Interviewer: The target is a putative ribosomal pseudouridine synthase from ticks (Ixodoidea), and the binder is a nanobody.

Target sequence: MEDNHGISERSICVLHLSPHFVVVDKPADVVINTQRPDEHPVTVETLLKRLHPELVDTGVHHSFRFCHRLDFSTSGVLCLALHKQSARSAQRAFHQRLAKKYYVAILEGHVRDDHVLVDSPIGEDKRPQHSHKMCTADKDYCVSPRGAQTRLLVLWRGLLKGRPATKVLLRPVTGRRHQLRVHCASLGHTIVGDFTYGEDASSRRMFLHACRLVLPTEVETLDVETPDPFAADFDAGSDYGQTVPTASLFEELEREDRWTKSA

Starting nanobody: QVQLQESGGGLVQPGGSLRLSCAASGSLLSLIIVGWYRQPPGKQREWVATILRSGSTFYADSVKGRFAISRDNAKNTVYLQMNDLKPEDTAVYYCNALSREGLSWGQGTQVTVSS

Co-folded model of the target and the binder:
Amino acid sequence: MEDNHGISERSICVLHLSPHFVVVDKPADVVINTQRPDEHPVTVETLLKRLHPELVDTGVHHSFRFCHRLDFSTSGVLCLALHKQSARSAQRAFHQRLAKKYYVAILEGHVRDDHVLVDSPIGEDKRPQHSHKMCTADKDYCVSPRGAQTRLLVLWRGLLKGRPATKVLLRPVTGRRHQLRVHCASLGHTIVGDFTYGEDASSRRMFLHACRLVLPTEVETLDVETPDPFAADFDAGSDYGQTVPTASLFEELEREDRWTKSA
Amino acid sequence: QVQLQESGGGLVQPGGSLRLSCAASGSLLSLIIVGWYRQPPGKQREWVATILRSGSTFYADSVKGRFAISRDNAKNTVYLQMNDLKPEDTAVYYCNALSREGLSWGQGTQVTVSS
């Protein structure tokens, strides 16, 4: 018997399901799994297990074979493998950098250039009380920086709750922890709702969403998109003609020319 | 290990219909997931549709609204009803299934959409 005590229940959307993979639209503010279920009673694991209990792999600790991760506050495309062979094939594709990941975000302020390349290396923040953060290598407190690259394409400039904001499409060429959040902050344009890097606790969420995953594996090629969750967030009148992610814009992010490097 | 046998392929004109069958050698209830894939000439095999033991169904965007997957547990058979067929639907169609014993594939059935 299901328990509906009047508390709003989270749900999860399945975007793709084959015998090899299940791809979900991860909700914002949900961890993918946890060793502390009393602290995180709702996770991607618990939501998917409730929706499709037949997919649980009893041979793994967290019921499912997660192929990659998204931050707690990030929403969007998340791929899980349904058996060992598909998990290995996805792992190889990520290791060989064959995966292409695309994000839509809303940034504070108006970004000047339409095509921005951010390639500042990213390392750990060594300052006391900042161990949860990452930083760019230009900071004297940055430890063990490694190469990182993000391509940013402006989709729209408008007002969000009366403040200048920019909607962007992001292509992280590398996969450093918090990379998009750190790189956007390094441009002087933090992601709206990012508390860690922008001190924004007043927005309804962090405006970062994984909108497309292209994952060519040996067993199946995945190309999975979500709807644009940010199409209605700009103030009325400032969103006239707003651009949403399209196939041609994803292709533009893959071109090697047209990029303005950030300083 | 479950064996799968596809049937129902053939030559059809654009706009026509075919129904493919995937007959299992044992109970469909042992199969957690049954899927259809297709391999167009000279291209990689691509996913088409899935049906879970629970009856939930999933479709590739290229076939949504035209194809319907279903199961008949009494006959231990999964079907793929293909309507409004187009030349780009020409391919060898394969079914596969995931059980606790692993993944099984059928041998394939040719579908050709041509005038």

How does the starting design sit?

Designer: Every structure and outcome here is a computed prediction, not a laboratory measurement. Numbering runs sequentially along each chain, without an antibody scheme.

The nanobody covers the target's V14 to H20 stretch. Its I33, T50, L52, F58 and framework W47 gather around target L17, while I33, Y37 and N96 meet target P19. Framework Y37 also hydrogen-bonds to target S18 and E220.

Interviewer: Is binding diminished in the S54N/F58Y mutant?

Designer: Yes, predicted binding is diminished. In CDR2, S54 hydrogen-bonds to target E54, whereas asparagine only grazes it. Tyrosine at 58 keeps phenylalanine's contacts with target V14 and L17 and adds a hydrogen bond to target H52. The loss may outweigh that gain, but the edits aren't separated.

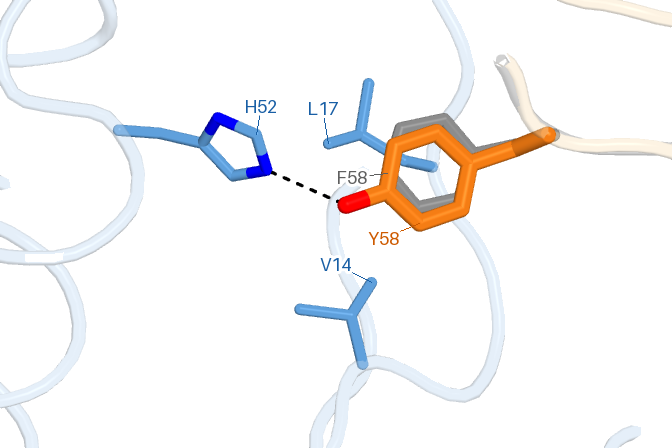
F58Y near target V14, L17 and H52, with the old side chain gray, the new one orange and target residues blue. Dashes in these pictures mark polar contacts in a single prediction; a bond that most other predictions lack is treated as absent in the text.

Interviewer: Would R53P/F58N disrupt binding?

Designer: Yes, severely, with no reliable binding pose predicted. R53 only brushes target E54, while F58 rests against target V14 and L17. Proline may distort CDR2, and asparagine may cover that hydrophobic patch poorly.

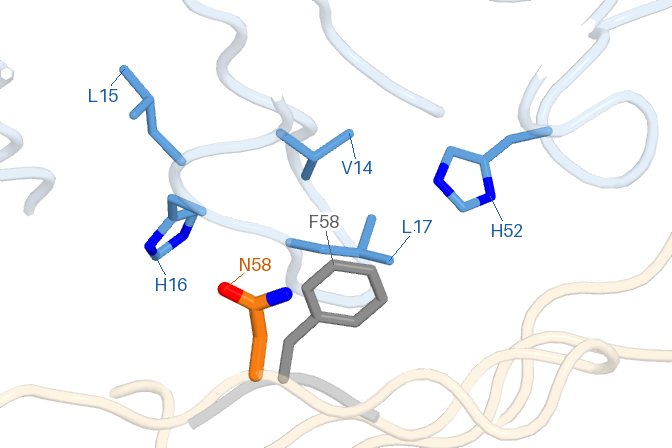
F58N beside target V14 through L17 and H52.

Interviewer: How does G35P change affinity?

Designer: It probably lowers it sharply, as the modelled complex becomes uncertain. G35 in CDR1 lightly touches target P19. Proline adds a ring and removes a backbone hydrogen-bond donor, so it could crowd that spot or disturb the nanobody's fold.

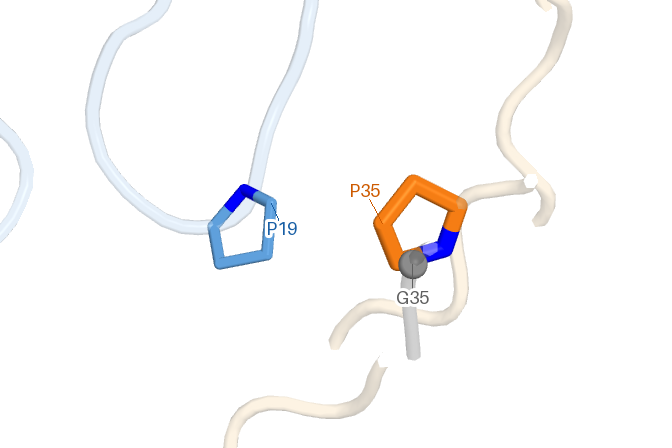
G35P next to target P19.

Interviewer: Is I33Y/L52M likely to strengthen binding?

Designer: No, it is predicted to weaken it greatly. I33 in CDR1 nestles among target L17, P19 and L55, and L52 meets target L17 and H52. The mutant has no dependable placement. Tyrosine may be too bulky, though methionine could contribute.

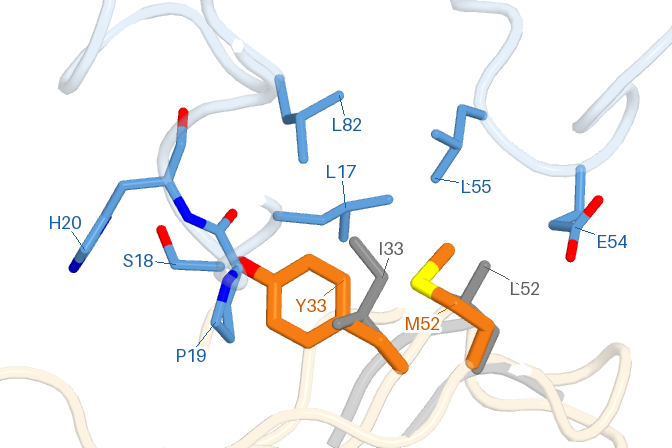
I33Y/L52M laid onto the earlier pose, near target L17, P19, E54 and L55.

Interviewer: Is I33L/L98Q favourable or unfavourable for binding?

Designer: Unfavourable, by prediction. Leucine at 33 keeps target P19 but loses L17 and L55. In CDR3, glutamine trades L98's packing against target L82 and H83 for a hydrogen bond to the L82 backbone. New contacts from binder W47 and L103 apparently don't make up for the lost packing.

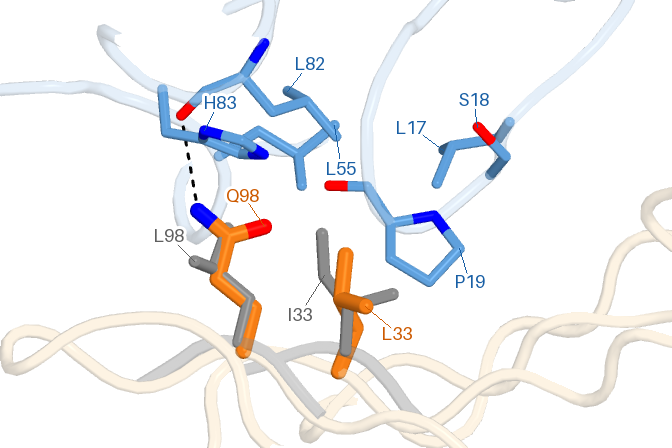
I33L/L98Q with target L17, P19, L55, L82 and H83.

Interviewer: Give me a call on I33R/S56D: keep, cut, or indifferent?

Designer: Cut; computed binding is far worse, and no credible pose emerges. Arginine brings a long, charged side chain to I33's hydrophobic surroundings, a plausible cause. S56 only skims target H52, and aspartate's share is unknown.

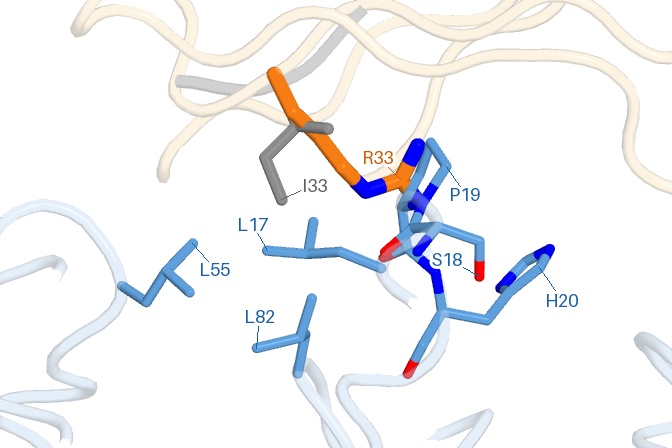
I33R overlaid on the earlier pose, among target L17, P19 and L55.

Interviewer: Is binding diminished with I33K/F58L?

Designer: Yes, it is expected to fall steeply. Both original residues touch target L17, and the mutant cannot be placed reliably. Lysine may bury a charge, while leucine offers less surface than phenylalanine.

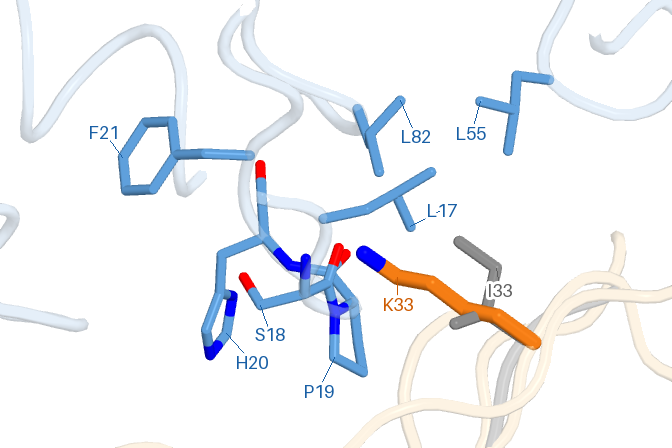
I33K superimposed on the earlier pose, near target L17, P19 and L55.

Interviewer: Would R53Y disrupt binding?

Designer: No, predicted binding looks undisturbed. Arginine hardly reaches target E54, and tyrosine makes no consistent contact, so this side chain seems peripheral. Binder W47 picks up target E220 without evident benefit, and the edit isn't carried forward.

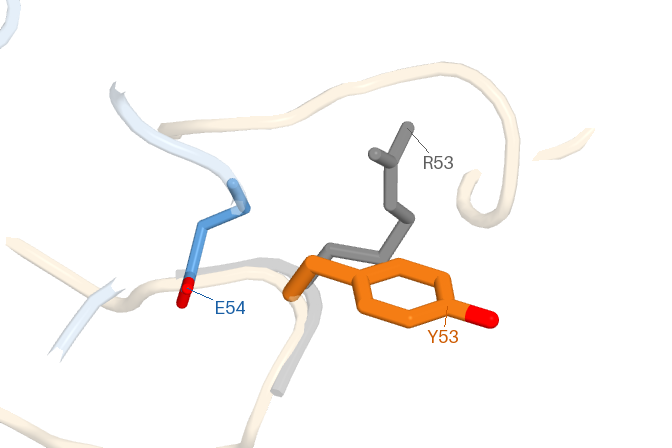
R53Y near target E54.

Interviewer: What does T50M do to affinity?

Designer: It probably lowers it a great deal, leaving no trustworthy predicted pose. T50 in CDR2 lies against target L17 and hydrogen-bonds to its backbone. Methionine lacks the hydroxyl and is larger, so it likely loses that bond and crowds the strand.

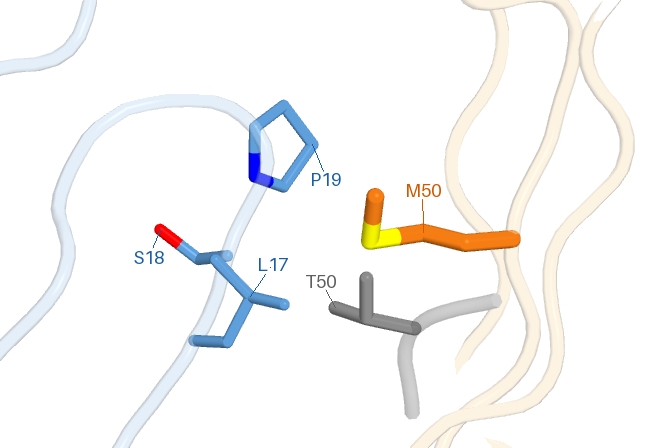
T50M beside target L17, S18 and P19.

Interviewer: Is I33Y/L103N likely to strengthen binding?

Designer: No, modelled binding is much weaker, with the pose unresolved. Tyrosine again replaces I33 beside target L17, P19 and L55, which adds to the suspicion about bulk. Losing L103's packing against target H20 could also matter.

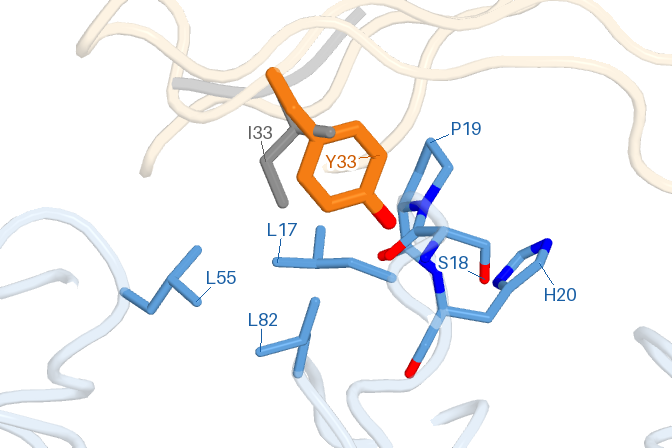
I33Y laid onto the earlier pose, with target L17, P19, H20 and L55.

Interviewer: Would you class I33F/G35I as favourable or unfavourable?

Designer: Strongly unfavourable in the prediction, which finds no convincing fit. Both edits enlarge residues next to target P19, and the extra volume may hold the nanobody off that loop.

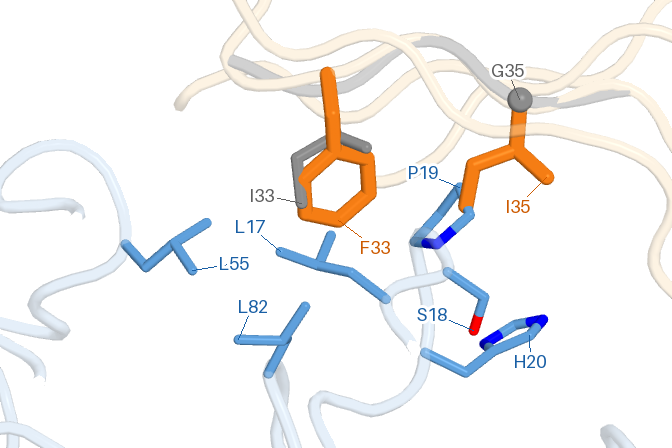
I33F/G35I overlaid on the earlier pose, around target L17, S18, P19 and H20.

Interviewer: What about S56N: keep, cut, or indifferent?

Designer: Indifferent; predicted binding is flat. Serine and asparagine are both small and polar, and both just graze target H52. The starting nanobody remains the best design so far.

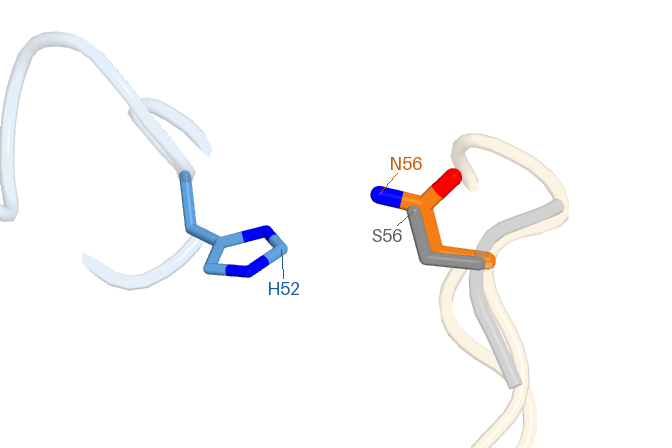
S56N next to target H52.

Interviewer: Is binding diminished in the T50I/L52D mutant?

Designer: Yes, heavily, and the prediction settles on no pose. Isoleucine cannot supply threonine's hydrogen bond to the target L17 backbone. Aspartate puts a charge where L52 meets target L17 and H52. Either could be responsible.

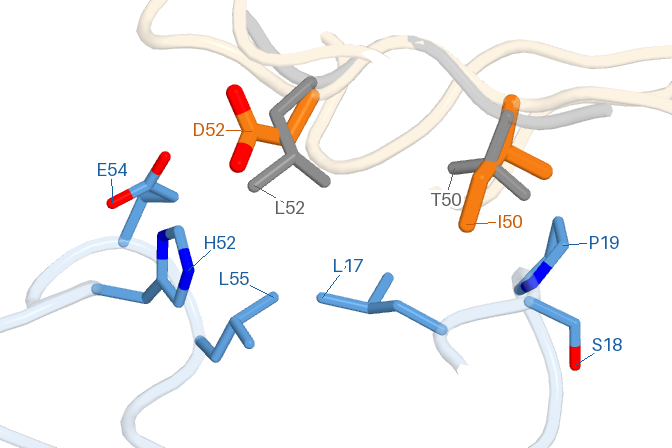
T50I/L52D placed on the earlier pose, near target L17, H52, E54 and L55.

Interviewer: Would G35R/N96D disrupt binding?

Designer: Yes, major disruption is predicted, with no clear bound arrangement. Binder G35 and N96 both border target P19. Arginine may not fit in glycine's place, and both edits bring charge beside a nonpolar ring.

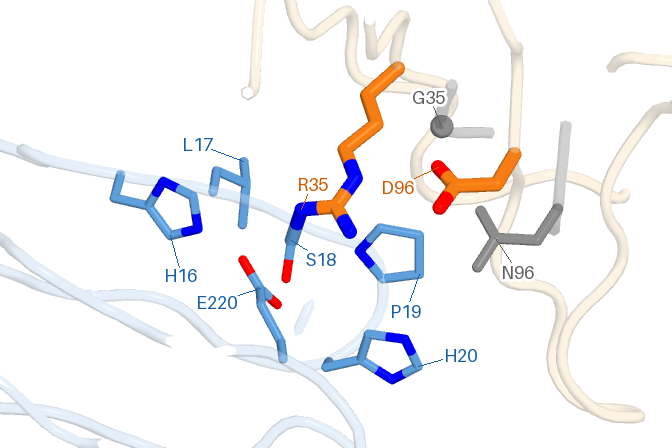
G35R/N96D with target S18, P19, H20 and E220.

Interviewer: How does G35M/S56T change affinity?

Designer: It probably lowers it drastically; the computed pose is unreliable. Threonine is a modest change near target H52, so I suspect methionine beside target P19. That fits the other replacements of G35, although only proline appears as a single edit.

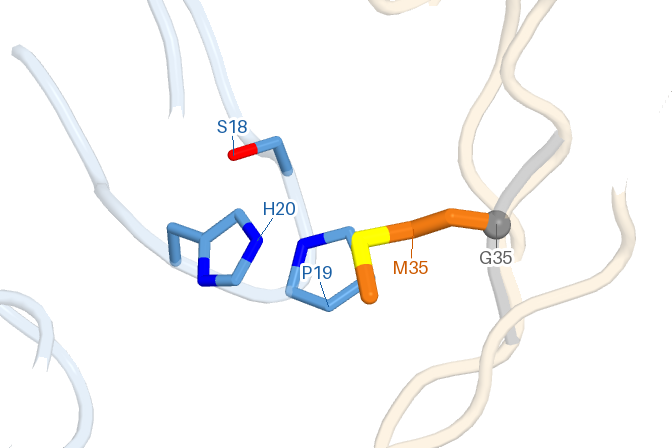
G35M laid onto the earlier pose, beside target S18, P19 and H20.

Interviewer: Is F58R likely to strengthen binding?

Designer: Yes, the prediction is stronger binding, making this the best design so far. Arginine preserves the packing against target V14 and L17 and adds a hydrogen bond to the V14 backbone. Its hydrocarbon stem and polar tip plausibly suit hydrophobic side chains next to an accessible backbone carbonyl.

Other contacts shift too. Binder N96 gains a hydrogen bond to target H20, for instance, while binder S54 loses its bond to target E54 and binder L52 leaves target H52.

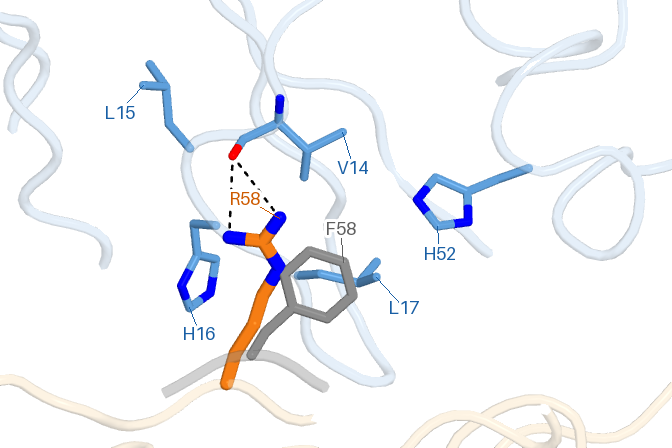
F58R alongside target V14 through L17 and H52.

Interviewer: With that edit carried forward, is I33V/S56Y favourable or unfavourable?

Designer: Favourable; predicted binding improves, and both edits stay. Valine keeps only target P19, giving up L17, S18 and L55. Position 56 goes from no consistent contact to a tyrosine lying against target L17 and H52. Binder L52 now meets target H52 and E54, and binder S54 regains its hydrogen bond. The ring may offset valine's shorter reach, but neither edit can be credited alone.

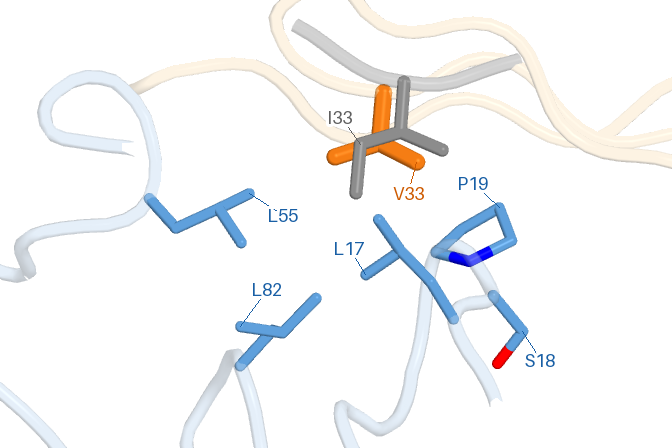
I33V among target L17, S18, P19 and L55.

Interviewer: Which design is best overall?

Designer: The one carrying I33V/S56Y/F58R, which has a confidently modelled interface and is predicted to bind far better than the start.

Final sequence: QVQLQESGGGLVQPGGSLRLSCAASGSLLSLIVVGWYRQPPGKQREWVATILRSGYTRYADSVKGRFAISRDNAKNTVYLQMNDLKPEDTAVYYCNALSREGLSWGQGTQVTVSS

Here, binder R58 hydrogen-bonds to the backbones of target V14 and L15, and binder R100 to the backbone of target V56.

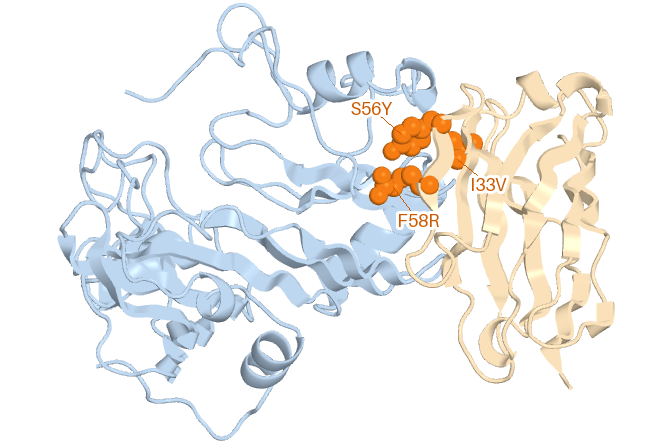
The final complex, with the target pale blue, the binder pale orange and the I33V/S56Y/F58R side chains as orange spheres.

Interviewer: So what does this target want from a binder?

Designer: The predictions favour close packing around target L17 and P19, supported by hydrogen bonds to the nearby backbone. On the binder, that means threonine at 50, arginine at 58, glycine at 35 and a compact, branched residue at 33, with valine there doing well alongside tyrosine at 56. Binder Y37, W47, L52, N96, L98 and L103 supply much of the remaining contact, though none is varied alone.

They disfavour replacing G35 or exchanging T50 for a larger nonpolar residue. Aromatic or positively charged side chains at 33 also look worth avoiding, since every paired mutant containing one is predicted to bind far worse.